# Redesigning a minibinder for MutT

The target is the DNA mismatch repair protein MutT. Its binding site consists mostly of loops, with a few strand residues alongside, and the binder is a 64-residue miniprotein that meets it with two helices.

Target sequence: MPIPDFIVEIRRKIGTDPLWLPGVKAAVTRENQGTEVLLVQRADNGKWTLPAGILEPGEEPAVGCMREVLEETGIEARVTKLAGIATTDLMVYPNGDQAQYLDIIFALEYFSGTAHVADDENLAVQWSKVDDLPADCPPKHRRAIEWALDNSPAPKFVT

Starting binder: SLEAEEELLAELEEMVERFIRIVERYLKWYDFDIDDPKFQELYKKMFKTFLKVVEKRIEEFKAQ

Folding the sequences together gives this model.
Amino acid sequence: MPIPDFIVEIRRKIGTDPLWLPGVKAAVTRENQGTEVLLVQRADNGKWTLPAGILEPGEEPAVGCMREVLEETGIEARVTKLAGIATTDLMVYPNGDQAQYLDIIFALEYFSGTAHVADDENLAVQWSKVDDLPADCPPKHRRAIEWALDNSPAPKFVT
Amino acid sequence: SLEAEEELLAELEEMVERFIRIVERYLKWYDFDIDDPKFQELYKKMFKTFLKVVEKRIEEFKAQ
Repeated sequence: MPIPDFIVEIRRKIGTDPLWLPGVKAAVTRENQGTEVLLVQRADNGKWTLPAGILEPGEEPAVGCMREVLEETGIEARVTKLAGIATTDLMVYPNGDQAQYLDIIFALEYFSGTAHVADDENLAVQWSKVDDLPADCPPKHRRAIEWALDNSPAPKFVT
Repeated sequence: SLEAEEELLAELEEMVERFIRIVERYLKWYDFDIDDPKFQELYKKMFKTFLKVVEKRIEEFKAQ
């Protein structure tokens, strides 16, 4: 996962101390003999996850979400709703850096492009049937997909 | 066909080049010495995943 320049600057000042950062998850779907969702396979752990990233300062969440999808997969997608908001677990990176994210989850509809590895962070990209997700897709990514597919227009949240 | 095999080889070369760039990015991102045991452990996981991706692509080619 790329570290934005503004985070690099912050780390020079605070070291590995915990950061609270805004992040987005993109549940991009298409219809292809059933509903499929766009997944990326992370190089660092081999897990199949939603496209995701850190918002840049001043960036609108929906804009950043579509940017991350395009950057990671080459797919152009359009936000259809705010699926929900949550938090991630505390992340402790191999170098000791600590971060936890506000997790802003969007539902998006496929617009154009052919899914492929478009960055230097993921090893694979695929469309997966939502009723047959990879076993190693993490629980919070599965939940994000469920929220995105929910019929209600209201965003989900944890109470 | 020979053309299809040449296209696969080019694709595999691109996959290797990308994997090398990914490794270099993680070295820089985490500020690891290449000899750091934590990086060596990370690299082993990354390489194992990469091999599965390569195997899948070769299997797809054979199924055509």

The site spans the target's N-terminus, Gln41 to Gly46, Tyr93 to Asn95, and an acidic stretch between Val117 and Gln126. All structures and binding outcomes here are computed predictions, not measurements. Each trial changes the best binder so far, called the reference.

## Trial 1: Tyr30 to Phe

The binder's Tyr30, on the first helix, rests against target Tyr93, Pro94 and Asn95. Carrying Phe here, the binder is predicted to attach about as firmly, so the reference stands. Phe keeps those contacts and adds target Ile3, suggesting the hydroxyl is dispensable.

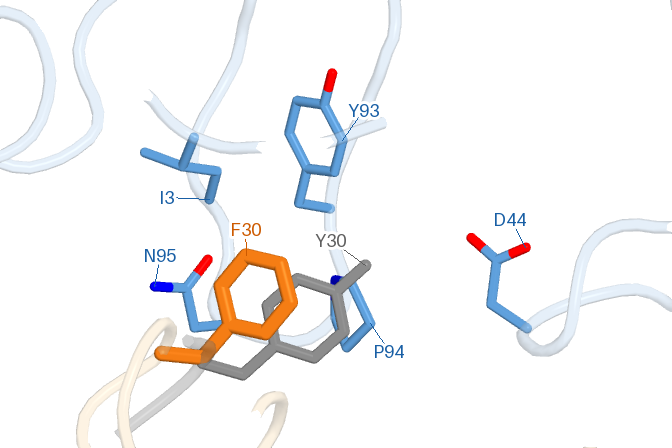
Tyr30 to Phe, old side chain gray and new orange, with target residues including Tyr93, Pro94 and Asn95 in blue. In every panel, a dashed line is a polar contact in that particular model; some don't hold up in repeat predictions, and the text doesn't count them.

## Trial 2: Arg25 to Lys

On the first helix, Arg25 touches target Asp120 and forms a salt bridge with Glu121. Were the binder to take on Lys, the expected result would be essentially unchanged binding. Lys only grazes both acids, so that bridge may contribute little. The reference keeps Arg.

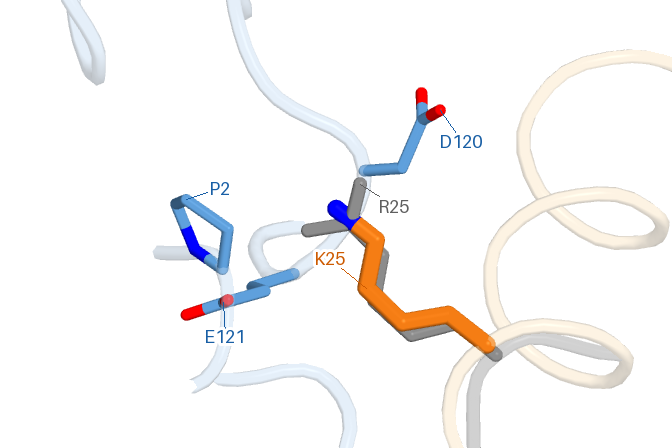
Arg25 to Lys, beside target Pro2, Asp120 and Glu121.

## Trial 3: Arg18 to Lys, Arg21 to Tyr, Leu42 to Val, Lys45 to His

Both binder arginines pair with target Asp120, while Leu42 and, faintly, Lys45 meet target Asp44. When it comes to these changes, predicted binding gets far worse. No reliable pose emerges. Disrupted charge pairing is plausible, but no single change can be blamed.

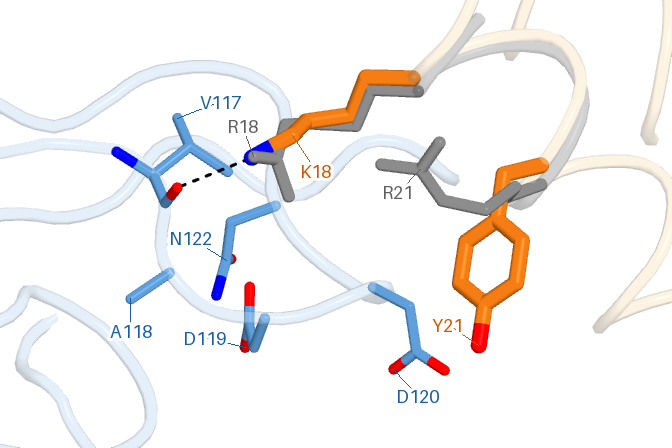
Arg18 to Lys and Arg21 to Tyr, near target Val117, Asp119 and Asp120.

## Trial 4: Arg21 to Tyr, Tyr30 to Asn, Phe32 to Tyr, Leu42 to Met

The binder's Arg21 pairs with target Asp120, its Tyr30 and Phe32 cover target Pro94 and Asn95, and its Leu42 meets target Asp44. With these changes, the binder is expected to attach less firmly. Its placement is uncertain, though losing a charge and a ring could both matter.

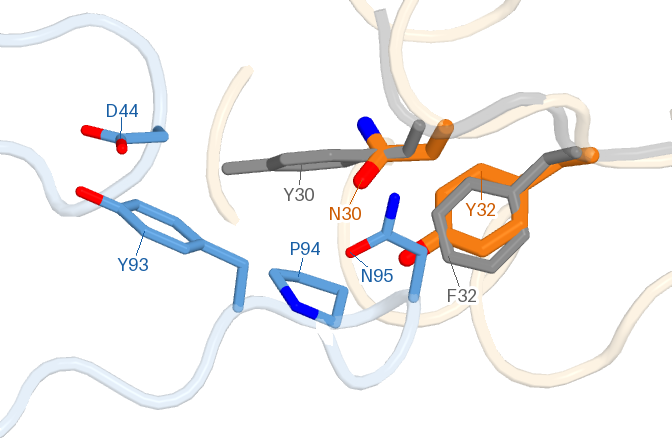
Tyr30 to Asn and Phe32 to Tyr, overlaid on the earlier pose near target Pro94 and Asn95.

## Trial 5: Arg18 to Tyr, Leu42 to Glu, Thr49 to Leu, Phe50 to Leu

The binder's Arg18 hydrogen-bonds to the target backbone at Val117 and Asp119. On the second helix, Leu42 touches target Asp44, while Thr49 and Phe50 share target Leu123. Adopting this set would bring a large predicted loss of binding. There is no dependable pose, but Glu beside an aspartate may be repelled.

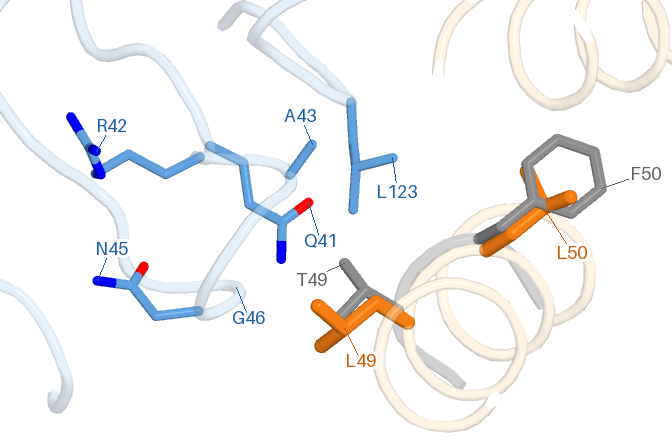
Thr49 to Leu and Phe50 to Leu, near target Gln41, Gly46 and Leu123.

## Trial 6: Tyr26 to Arg, Met46 to Phe, Val53 to Leu, Lys56 to Gln

In order, these binder residues touch target Asp44, lean on Ala43, brush Leu123 and hydrogen-bond to Gln126. With all four replaced, modelled binding gets much worse. The variant cannot be placed with confidence, leaving the cause open.

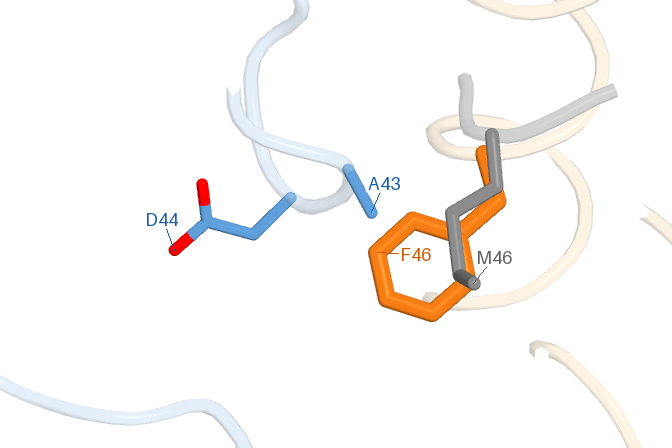
Met46 to Phe, beside target Ala43 and Asp44.

## Trial 7: Thr49 to Asn

The binder's Thr49 sits against target Gln41, Gly46 and Leu123. Carrying Asn, the binder is predicted to attach more firmly, and it becomes the reference.

Asn retains only the contact with target Gly46. Binder Val53 now settles against target Leu123, while binder Ile22 leaves target Ala43. Removing threonine's branch next to the backbone may let the helix seat differently, and an amide plausibly suits this polar loop.

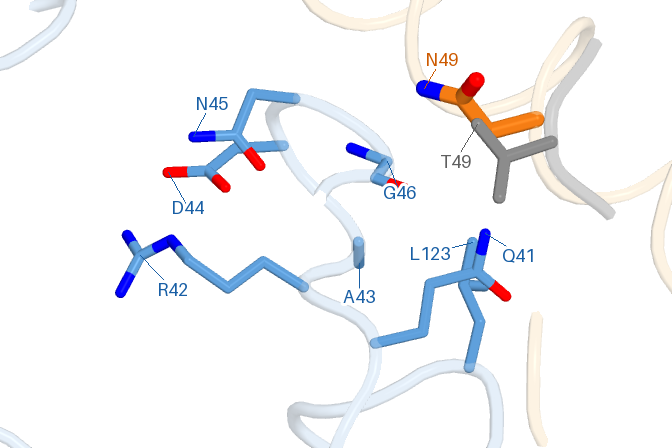
Thr49 to Asn, among target Gln41, Ala43, Gly46 and Leu123.

## Trial 8: Arg25 to Tyr, Tyr30 to Arg

In the new reference, Arg25 hydrogen-bonds to the backbone of target Asp120, and Tyr30 lies against target Ile3, Tyr93, Pro94 and Asn95. Were the binder to take on both changes, computed binding would fall sharply. No trustworthy pose results. Arg may be a poor substitute for a ring lying against proline.

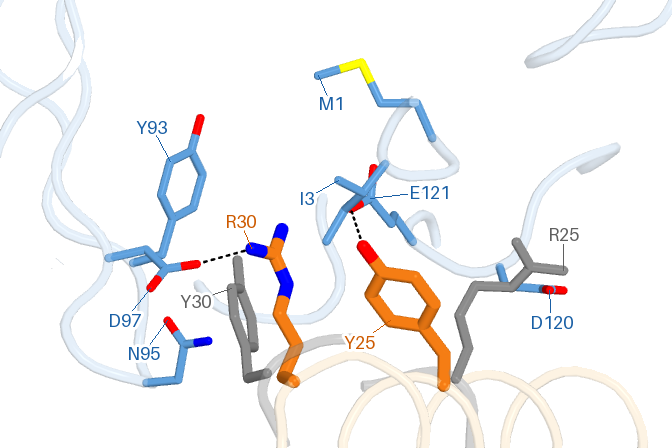
Arg25 to Tyr and Tyr30 to Arg, near target Tyr93, Asn95 and Asp120.

## Trial 9: Arg25 to Leu, Tyr30 to Phe

These same binder residues face target Asp120 and the Pro94 patch. For this pair, predicted binding gets worse.

Phe holds the patch and Leu touches target Glu121, but binder Arg18 loses its salt bridge to target Asp120 and its hydrogen bond to Val117. Since Phe alone was neutral earlier, the likelier cause is a nonpolar Leu among acids.

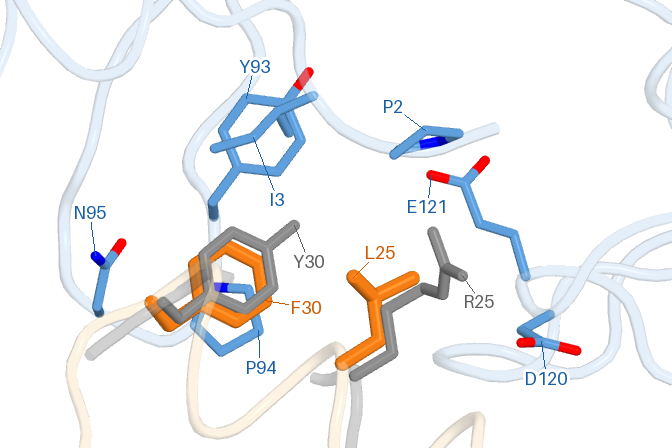
Arg25 to Leu and Tyr30 to Phe, near target Pro94, Asp120 and Glu121.

## Trial 10: Arg21 to Met, Tyr30 to Phe, Leu42 to Phe, Phe50 to Gln

The old residues' target partners include Asp120, Tyr93, Asp44 and Leu123, respectively. So altered, the binder is expected to attach far less firmly. Without a credible pose, the loss of a salt bridge and of hydrophobic packing are only suspects.

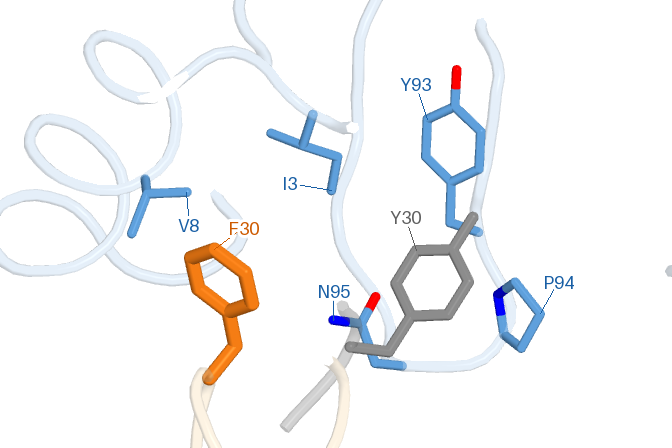
Tyr30 to Phe, overlaid on the earlier pose near target Ile3, Tyr93 and Pro94.

## Trial 11: Tyr26 to Lys, Phe32 to Met

The binder's Tyr26 lies against target Ala43 and Asp44, and Phe32, in the loop between the helices, covers target Pro94 and Asn95. Taking on both changes would improve predicted binding, so this becomes the reference.

Lys forms a salt bridge with target Asp44, despite the like charge of nearby Arg42, and Met preserves the loop's contacts. Binder Ile22 also regains target Ala43. The new charge pair is an appealing explanation, but neither change is tested alone.

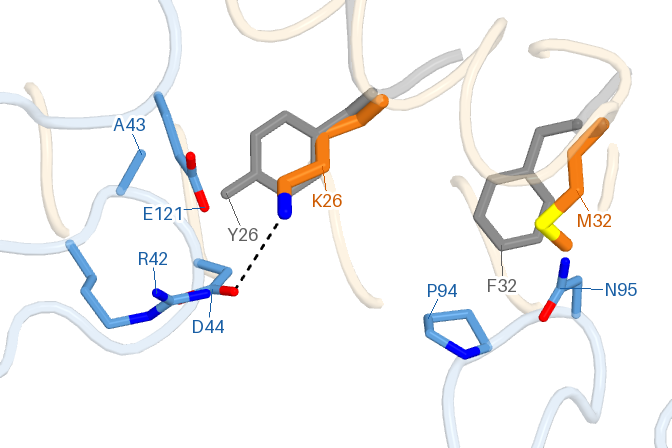
Tyr26 to Lys and Phe32 to Met, near target Arg42, Asp44 and Pro94.

## Trial 12: Arg18 to Trp, Tyr30 to Arg, Leu42 to Gln, Val53 to Ile

These binder positions meet target Asp120, Pro94, Asp44 and Leu123, respectively. When it comes to this combination, computed binding gets far worse. The pose is unresolved, though Trp could hardly reproduce arginine's charge and hydrogen bonds.

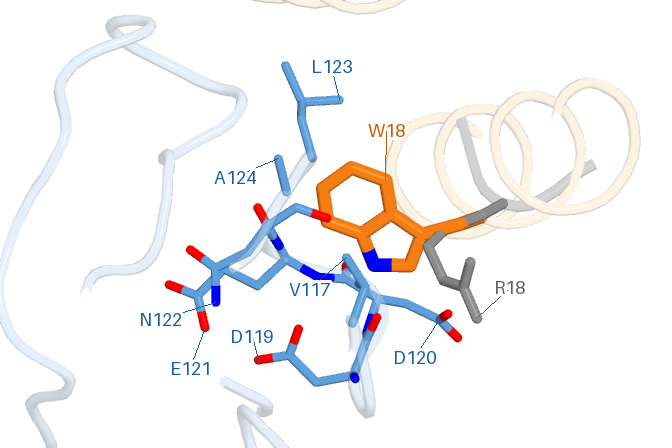
Arg18 to Trp, overlaid on the earlier pose near target Val117, Asp119 and Asp120.

## Trial 13: Met15 to Arg, Arg25 to Lys, Trp29 to Asp, Lys45 to Glu

On the binder, Met15 has no steady partner, Arg25 touches target Asp120, Trp29 covers target Ile3 and Pro4, and Lys45 skims target Asp44. Carrying these changes, the binder is predicted to attach more firmly, and all four enter the reference.

Arg15 hydrogen-bonds to the backbone of target Leu123. Lys25 bonds to the backbone of target Met1 and pairs with Glu121. Asp29 touches target Ile3, though close to the like-charged Glu121, and Glu45 stays peripheral. Lys25 alone was neutral earlier, so its new contacts may depend on the smaller neighbour at 29. The credit cannot be divided.

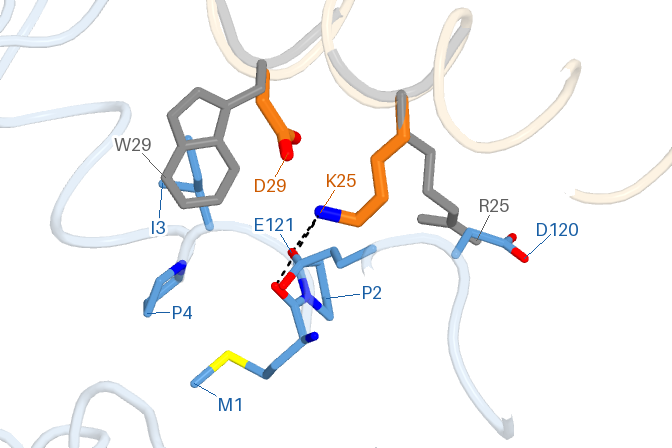
Arg25 to Lys and Trp29 to Asp, near target Met1, Ile3 and Glu121.

## Trial 14: Tyr30 to Phe, Lys38 to Ala

The binder's Tyr30 covers the target's Pro94 patch, which its Lys38 scarcely reaches. Making both changes would leave expected binding about the same, and the reference stands. Contacts at both positions persist, again suggesting that the ring is what counts.

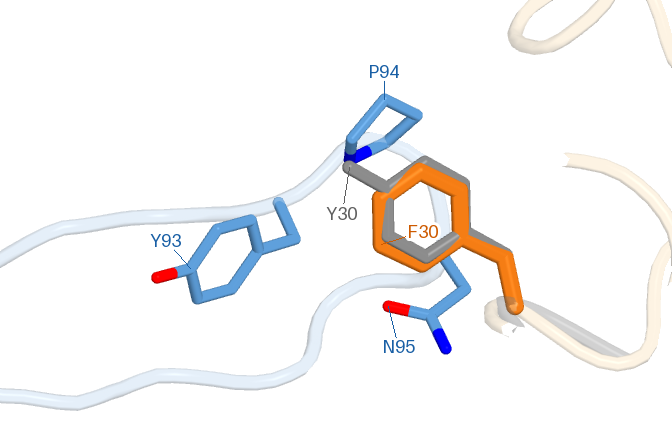
Tyr30 to Phe, beside target Tyr93, Pro94 and Asn95.

## Trial 15: Leu42 to Tyr

The binder's Leu42 nestles against target Asp44 and Pro94. With Tyr here, predicted binding gets far worse. Tyr keeps both contacts, but binder Lys26 loses its salt bridge to target Asp44, perhaps displaced by the larger ring.

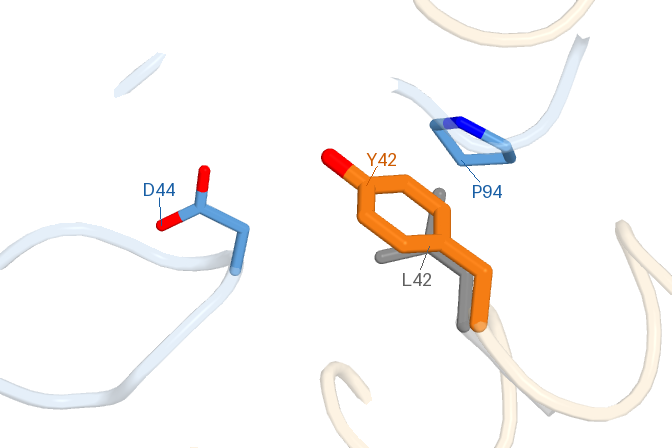
Leu42 to Tyr, beside target Asp44 and Pro94.

## Trial 16: Tyr30 to Phe, Leu42 to Tyr

Both old residues touch target Pro94. Carrying the pair, the binder is modelled to attach about as firmly as the reference, which stays.

Both new rings keep their predecessors' contacts. Binder Lys26 again loses its salt bridge, so that loss alone cannot explain the previous trial. Dropping the hydroxyl at 30 may make room for Tyr42, but the contacts do not settle it.

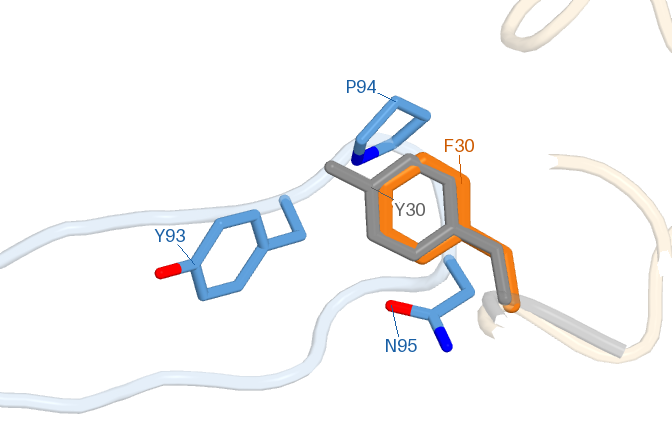
Tyr30 to Phe, with target Tyr93, Pro94 and Asn95.

## Trial 17: Arg18 to Tyr, Lys25 to Arg, Met32 to Ile, Phe50 to Gln

The binder's Arg18 and Lys25 pair with target Asp120 and Glu121, while its Met32 and Phe50 meet target Pro94 and Leu123. Were it to take on these changes, the predicted loss of binding would be large. No clear pose forms, so the cause is uncertain.

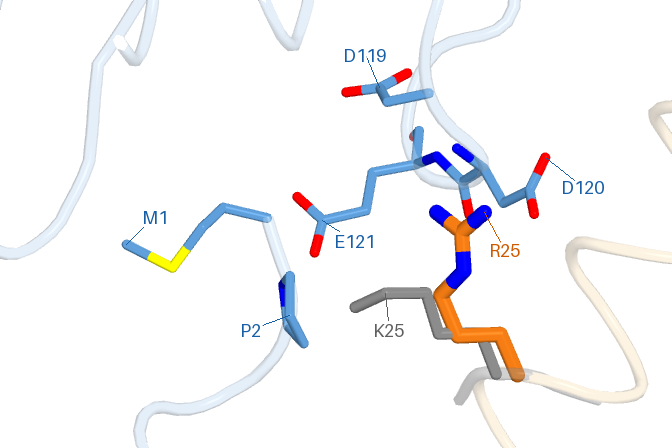
Lys25 to Arg, overlaid on the earlier pose near target Met1, Asp120 and Glu121.

## Trial 18: Arg18 to Lys, Arg21 to Gln, Ile22 to Leu, Tyr30 to Phe

The binder's two arginines and Ile22 surround target Asp120, and its Tyr30 covers target Pro94. For this set, computed binding gets far worse.

Leu22 and Phe30 keep most contacts, but Lys18 merely grazes target Val117 and Gln21 has no steady partner. Binder Lys25 also loses its bonds to target Met1 and Glu121. Losing both salt bridges to target Asp120 is the likely cost.

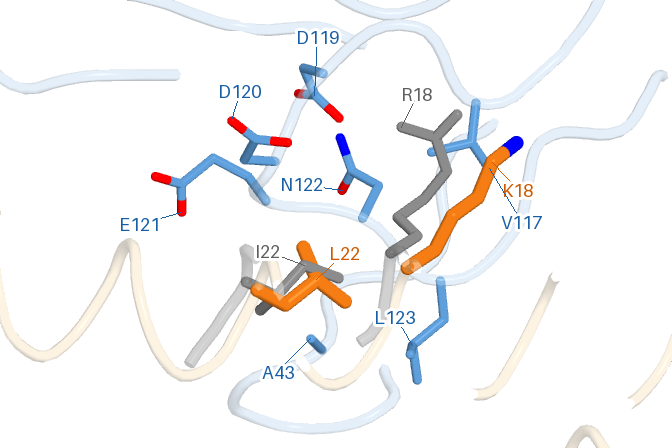
Arg18 to Lys and Ile22 to Leu, near target Val117, Asp120 and Glu121.

## What this target wants

The best design comes from trial 13 and is predicted to bind far better than the start, with a confidently modelled interface. It combines Met15 to Arg, Arg25 to Lys, Tyr26 to Lys, Trp29 to Asp, Phe32 to Met, Lys45 to Glu and Thr49 to Asn.

Final binder: SLEAEEELLAELEERVERFIRIVEKKLKDYDMDIDDPKFQELYKEMFKNFLKVVEKRIEEFKAQ

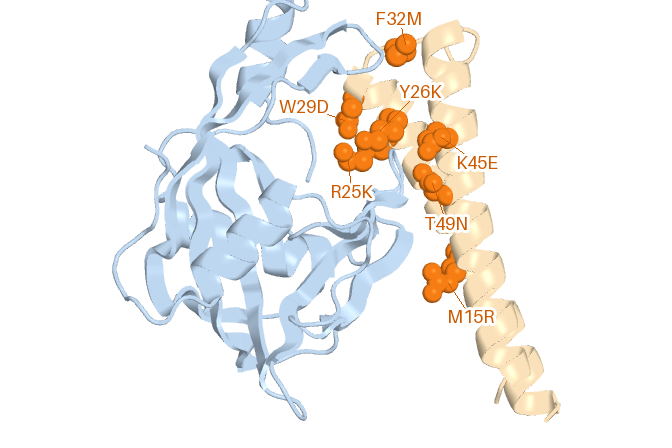
The final complex, target pale blue and binder pale orange, with side chains changed from the start as orange spheres.

The predictions favor positive side chains along the first helix. Binder Arg18 and Arg21 hold target Asp120, the lysines at 25 and 26 pair with target Glu121 and Asp44, and binder Arg15 reaches the target backbone.

Around the target's Pro94, they favor Tyr or Phe at binder position 30, with Met at 32 and Leu at 42. Hydrophobic side chains at 22 and 46 cover target Ala43, and those at 50 and 53 cover target Leu123. Asn at 49 is the only change that helps when tested alone, and in the final model it hydrogen-bonds to the backbone of target Ala43.

The predictions disfavor Tyr at 42 while 30 remains Tyr, and probably a nonpolar residue at 25. Every variant that replaces binder Arg18, Arg21 or Phe50, or removes the ring at 30, also fares worse. Those changes always come with others, so their individual costs are unknown, but the safer choice is to avoid them.